Student: How does a nanobody grip a site where hydrophobic side chains lie among both positive and negative charges? The target is a GntR family transcriptional regulator from Actinomycetes, possibly one domain of it.

Target: MDPGTRRIGSTSFGRLLGSWRPPDDRGLATALTDRVRLLVLDGRLPIGTRIPAERELAGTLDVSRTTVATAYEALRAD

Starting nanobody: QVQLQESGGGLVQAGGSLRLSCAASGYTISSYSMGWYRQAPGKEREFVAAISSRGNTTYADSVKGRFTISRDNAKNTVYLQMNSLKPEDTAVYYCAAVRGLSPNDLYWGQGTQVTVSS

This is the structural model for those sequences.
Amino acid sequence: MDPGTRRIGSTSFGRLLGSWRPPDDRGLATALTDRVRLLVLDGRLPIGTRIPAERELAGTLDVSRTTVATAYEALRAD
Amino acid sequence: QVQLQESGGGLVQAGGSLRLSCAASGYTISSYSMGWYRQAPGKEREFVAAISSRGNTTYADSVKGRFTISRDNAKNTVYLQMNSLKPEDTAVYYCAAVRGLSPNDLYWGQGTQVTVSS
Repeated sequence: MDPGTRRIGSTSFGRLLGSWRPPDDRGLATALTDRVRLLVLDGRLPIGTRIPAERELAGTLDVSRTTVATAYEALRAD
Repeated sequence: QVQLQESGGGLVQAGGSLRLSCAASGYTISSYSMGWYRQAPGKEREFVAAISSRGNTTYADSVKGRFTISRDNAKNTVYLQMNSLKPEDTAVYYCAAVRGLSPNDLYWGQGTQVTVSS
């Protein structure tokens, strides 16, 4: 990783997430959280990468802002 | 604090099988993606397998069809069943857990040695 902050854009992140939606479209926030954790674990999303703003990602993924906000909160373990 | 303890490593002949276990303490694994990495001497640590909290799995191409990752949330444990072992599978195997995107959200075990003799 470069010394500076690593970032991923909303379109690139959407592509990286791939086919993340559950078949019945239930539990979208949990599914999104789970997919991001998997990407971090398998190295496709380097640890410490800054992810897009909630509003931007919600638009890219065509989901509610609440869905993305809930996922982002789960990813920010205190 | 979160601690991961691997077990089940050892010496095995090529073609054989081993089952690795990773017991977690200090948290419940139900909210984490869990996985395995390995590091052979002189090589970088490489991804082996992962399982999400919802049960979705990912495998490195080199182990697909031979290794199976699974989780038992009641025992707070993740497993790696390794079949059809090859000498190139020889490495220290590390359990890993991810909750979020920060370096503080990534946890590693201390590793267990797997040695596959030809």

Tutor: It must cover the oily surface while accommodating the charges. All structures and binding changes here are computed, not measured. Numbering is sequential, not by an antibody scheme.

Initially, binder Y37, A50 and V98 surround target L41, while CDR2 hydrogen-bonds to target D34. The backbones of binder S31 and R99 bond to target R37. Binder L101, in CDR3, rests against target I51 and L75 and shares a backbone hydrogen bond with target G48.

Student: How does S52K with G100F and L101Q rank against this parent sequence?

Tutor: Far below it in predicted binding, with no reliable pose. Binder S52 originally bonds to target D34, G100 grazes the target, and L101 supplies hydrophobic contact. Crowding or added polarity could be responsible, but the edits aren't separated.

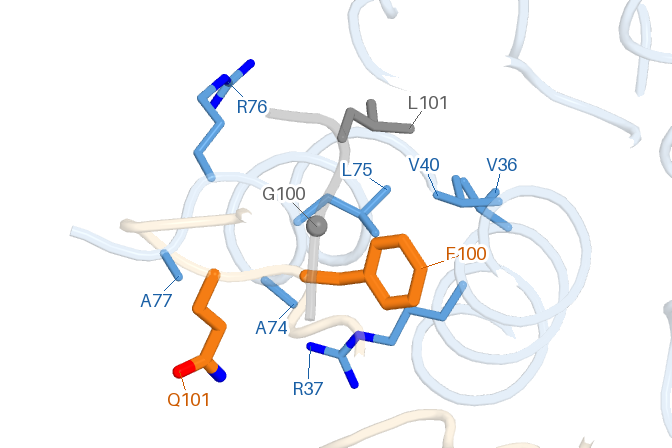
L101Q and G100F overlaid on the parent pose near target V40 and L75, with old side chains gray, new ones orange and target residues blue. Only one of the repeated predictions is pictured each time, with dashes for its possible hydrogen bonds; the text goes by what most predictions agree on, which may be fewer bonds.

Student: Is binding lost with V98L?

Tutor: Yes, predicted binding declines. Either CDR3 residue contacts target R37, V40 and L41, and contacts even appear elsewhere, so they don't explain the decline.

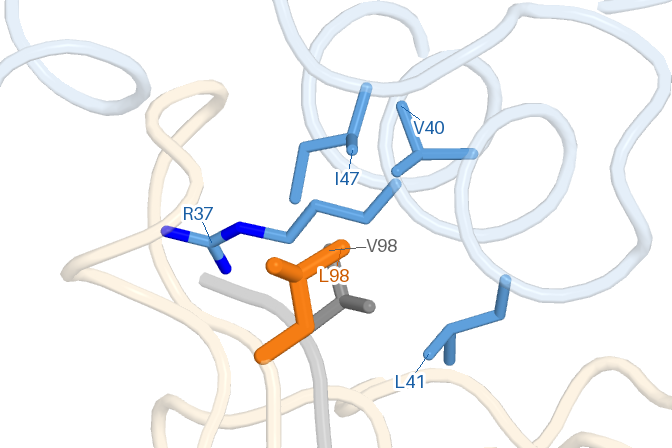
V98L beside target R37, V40, L41 and I47.

Student: How does G35Y alter the interaction?

Tutor: The modelled interaction is greatly diminished, with no convincing pose. This CDR1 glycine just brushes target L41, and there is probably no room for a ring.

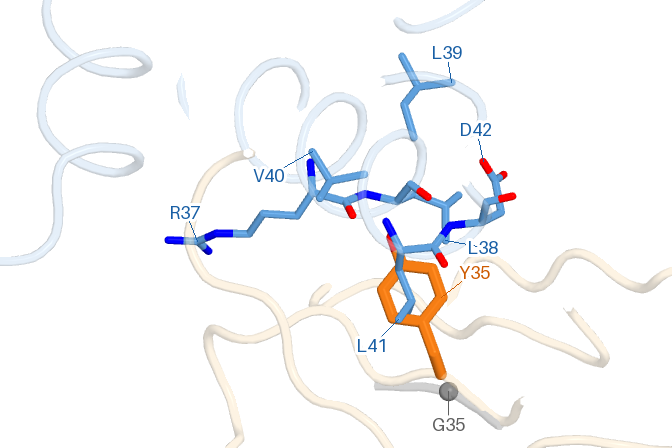
G35Y overlaid on the parent pose near target L38 and L41.

Student: Where does L101D rank?

Tutor: Far below the parent sequence, with no dependable complex predicted. Leucine's neighbours, target I51 and L75, are hydrophobic and likely offer a carboxylate nothing in exchange for shedding water.

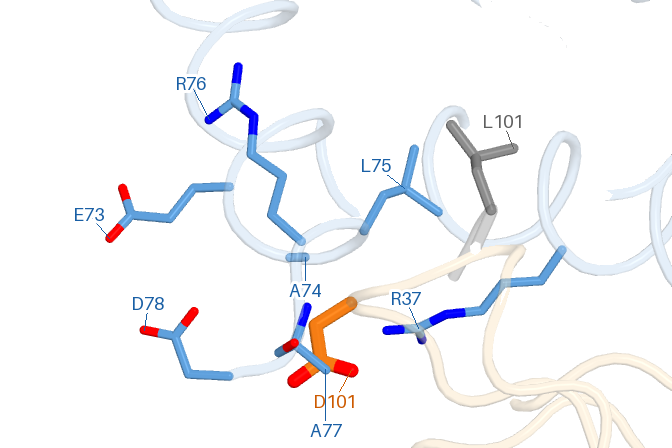
L101D overlaid on the parent pose near target A74 and L75.

Student: Do S33T, A50I and L106N cost binding?

Tutor: Yes, predicted binding falls sharply, and the pose is uncertain. In the parent sequence, these positions meet target R37, L41 and, faintly, I47, respectively. Branched side chains at 33 and 50 may crowd the target helix, though no edit is isolated.

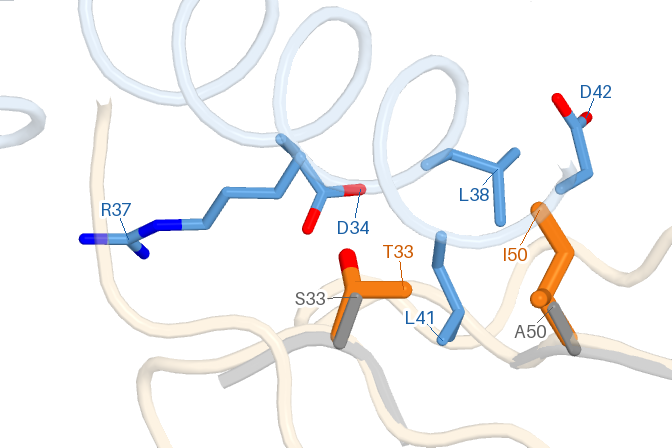
S33T and A50I overlaid on the parent pose near target R37 and L41.

Student: What do S33R, G100L and L101K do to the interaction?

Tutor: They are expected to weaken it greatly, leaving no trustworthy pose. Plausibly, target R37 repels the new arginine, leucine crowds the glycine's space, or lysine suits the hydrophobic patch poorly.

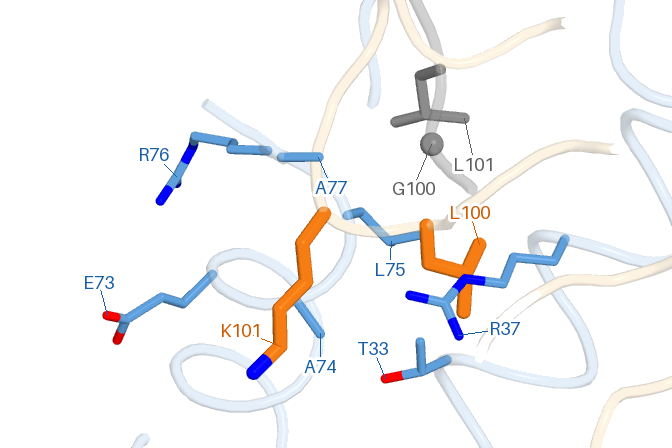
L101K and G100L overlaid on the parent pose near target R37 and L75.

Student: How does Y32F rank?

Tutor: Above the parent sequence in predicted binding, so it is carried forward. The edit removes a hydroxyl in CDR1, but neither ring steadily touches the target. Neighbouring binder S33 gains contact with target L41, suggesting an indirect effect.

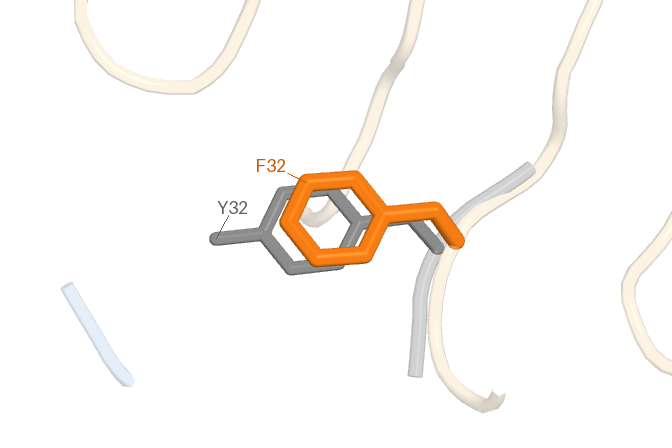
Y32F, with no target residue close enough to draw.

Student: Is binding lost with S33G, T58E and S102R?

Tutor: No, the model predicts a gain, and all three join the parent sequence. In CDR2, T58 only skims the surface, whereas E58 forms salt bridges with target R35 and R44, despite nearby target D42. In CDR3, S102 grazes target I47, whereas R102 bonds to the backbone of target R76 and A77 and pairs with D78.

Binder G33 gives up most of serine's contact, and binder S52 and S53 lose hydrogen bonding to target D34. The new charge pairs may outweigh that, but no edit earns sole credit.

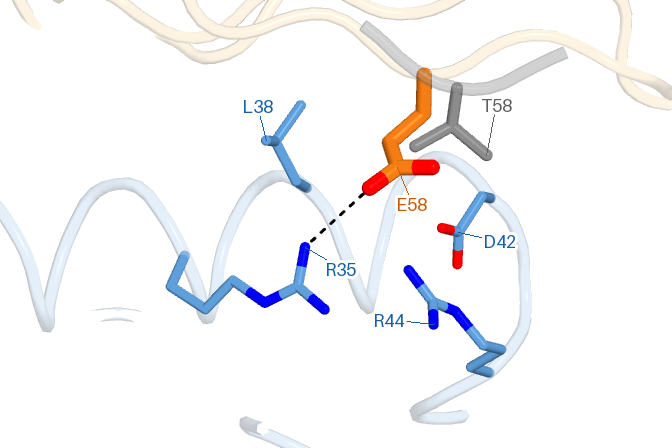
T58E among target R35, L38, D42 and R44.

Student: How does R99G change the interaction?

Tutor: The computed interaction is diminished. The backbone bond to target R37 survives, while binder R102 loses its salt bridge to target D78. Glycine may loosen CDR3.

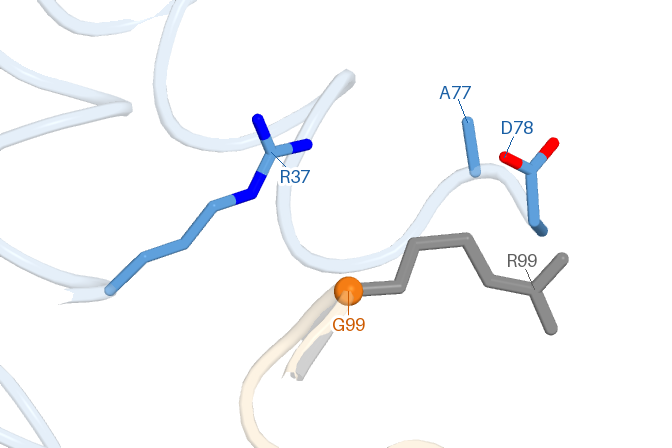
R99G near target R37, A77 and D78.

Student: Where does the design with R99T, G100T and L101M stand?

Tutor: Far below the parent sequence, with no credible pose predicted. The original stretch bonds through its backbone to target R37, G48 and L75, and replacing all three residues may distort it.

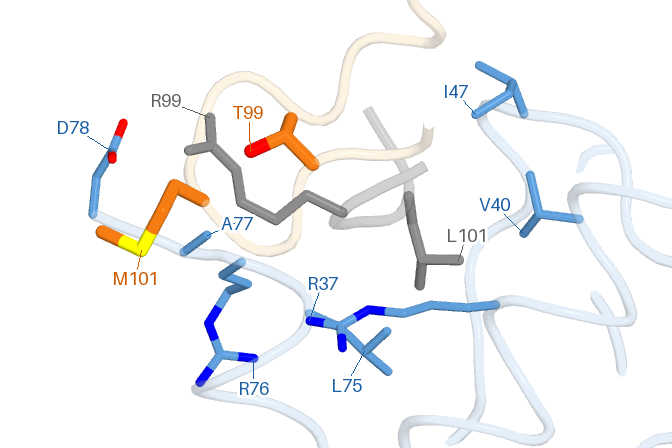
L101M and R99T overlaid on the parent pose near target R37 and L75.

Student: Does E58W cost binding?

Tutor: Yes, predicted binding drops steeply. Tryptophan lies against target D42 and R44 and hydrogen-bonds to D42, but the salt bridges to target R35 and R44 disappear. Charge pairing appears to matter more here than bulk.

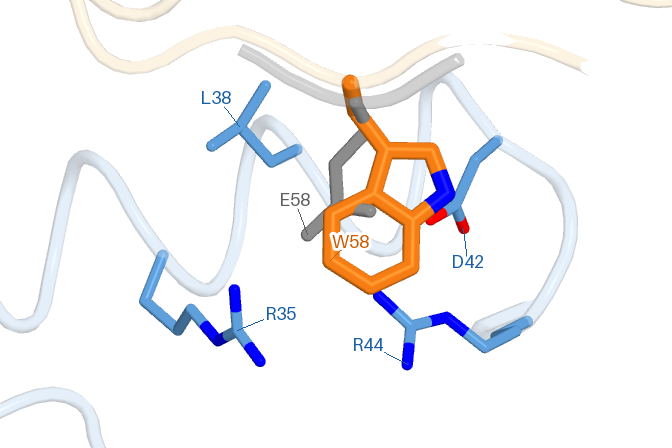
E58W among target R35, L38, D42 and R44.

Student: How do G35Y, R99N and G100R affect the interaction?

Tutor: It is greatly diminished in the model, with no settled pose. Two binder glycines that skim the target become bulky. G35Y is very damaging alone in an earlier design, so it may suffice here.

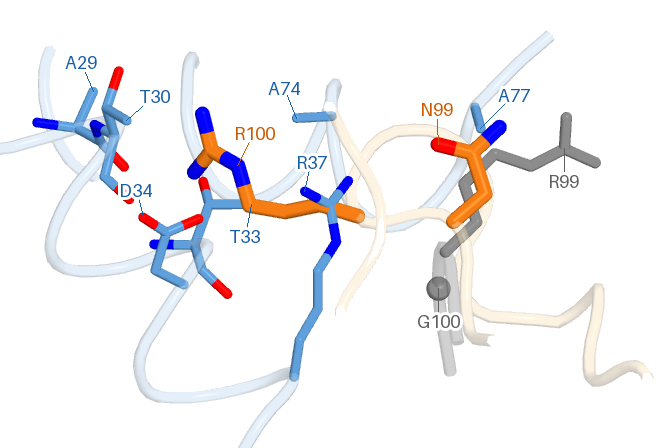
G100R and R99N overlaid on the parent pose near target D34 and R37.

Student: How does G33S with R54S and N56G rank?

Tutor: Far below the parent sequence in predicted binding. Binder S54 still bonds to target D34 but lacks arginine's reach to target G27 and T30. Binder S33 leans on target R37, G56 loses a faint touch on target L38, and R102 parts from target D78. Shortening residue 54 may matter, but it isn't tested alone.

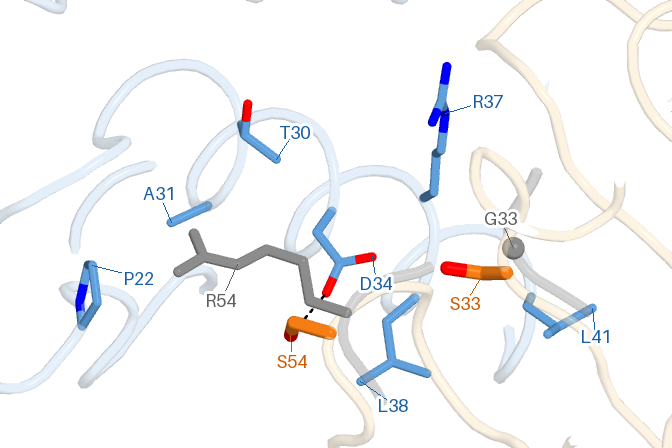
R54S and G33S near target T30, D34, R37 and L41.

Student: Is binding lost with N56D?

Tutor: No, it is predicted to stay about the same, and the parent sequence stands. Either CDR2 residue only grazes target L38. The bridge from binder R102 to target D78 disappears here too, suggesting it is dispensable.

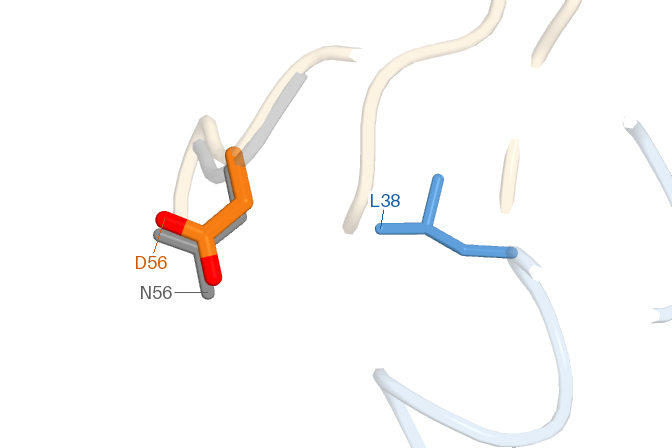
N56D beside target L38.

Student: What do F32W, N56D and V98L do together?

Tutor: They enhance the predicted interaction, giving a new parent sequence. The contacts don't show why: as before, binder 32 brushes target R37, 56 brushes target L38, and 98 meets target R37, V40 and L41. Alone, N56D is neutral and V98L unfavourable in the starting design, so tryptophan or the changed surroundings could be responsible.

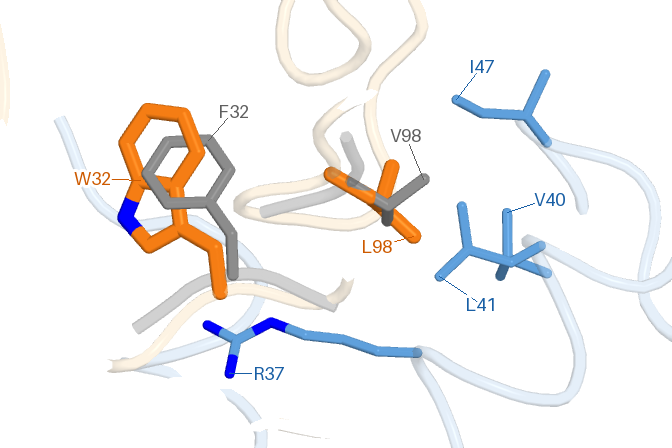
V98L and F32W with target R37, V40, L41 and I47.

Student: Where does E58Y with R99I and L101F rank?

Tutor: Far below the parent sequence, and no clear pose is predicted. Tyrosine cannot reproduce glutamate's salt bridges to target R35 and R44, and phenylalanine may overfill leucine's place against target V36, I51 and L75. Each edit's share is unknown.

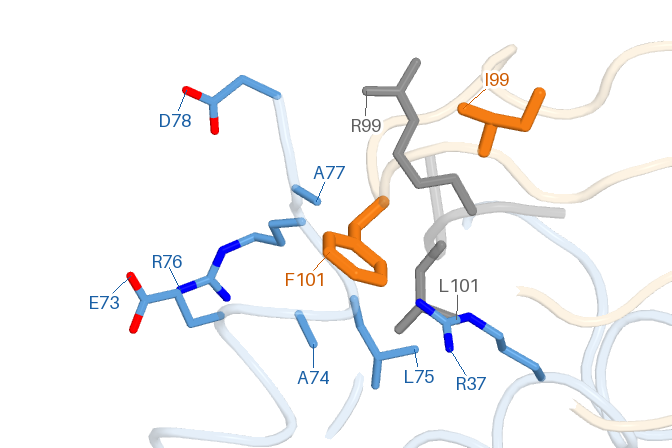
L101F and R99I overlaid on the parent pose near target R37 and L75.

Student: Do R54F, L98F and R102T cost binding?

Tutor: Yes, expected binding falls heavily, and the pose is unresolved. The binder's arginines otherwise contact target D34 and the backbone of target R76. Losing them, or forcing a ring against target V40 and L41, could explain it.

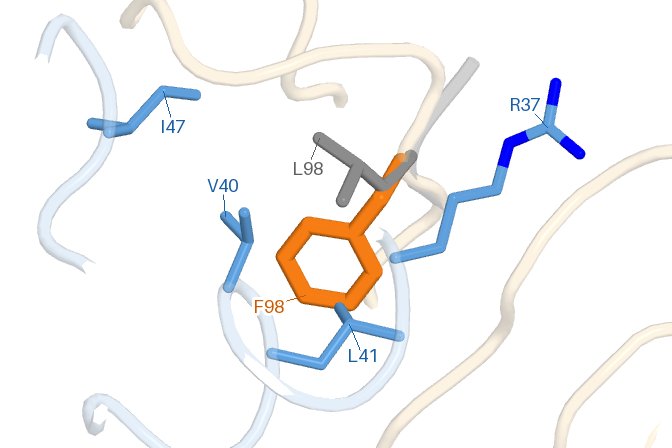
L98F overlaid on the parent pose near target R37, V40 and L41.

Student: Which design is best overall?

Tutor: The one carrying Y32W, S33G, N56D, T58E, V98L and S102R. Its predicted binding is far better than the start's, and its interface is modelled with confidence.

Final sequence: QVQLQESGGGLVQAGGSLRLSCAASGYTISSWGMGWYRQAPGKEREFVAAISSRGDTEYADSVKGRFTISRDNAKNTVYLQMNSLKPEDTAVYYCAALRGLRPNDLYWGQGTQVTVSS

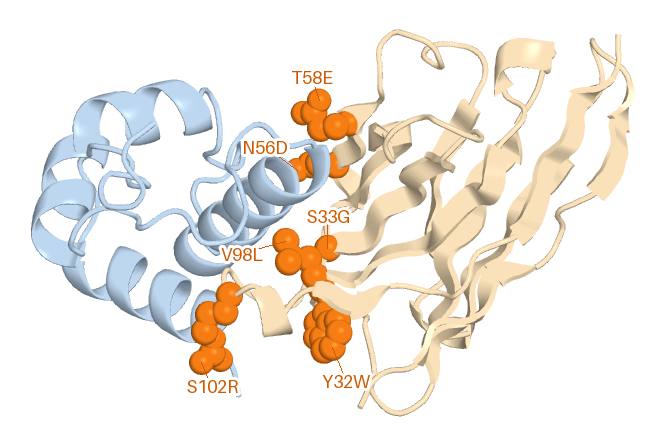
The final complex, with the target pale blue, the binder pale orange and side chains differing from the start as orange spheres.

Student: What does this target want from a binder?

Tutor: The predictions favor a snug hydrophobic centre with polar partners around it. Binder Y37, F47, A50 and an aliphatic residue at 98 enclose target L41, while binder L101 covers target V36, I51 and L75. Around them, binder E58 pairs with target R35 and R44, and binder S53 and R54 hydrogen-bond to target D34. The binder's backbone at 31, 99 and 101 holds target R37, G48 and L75, and its R102 reaches the backbone of target R76.

They disfavor aspartate at binder 101, tyrosine at 35 and trading the charge at 58 for a ring. They also lean toward keeping binder G100 and R54, though that evidence comes only from combined edits.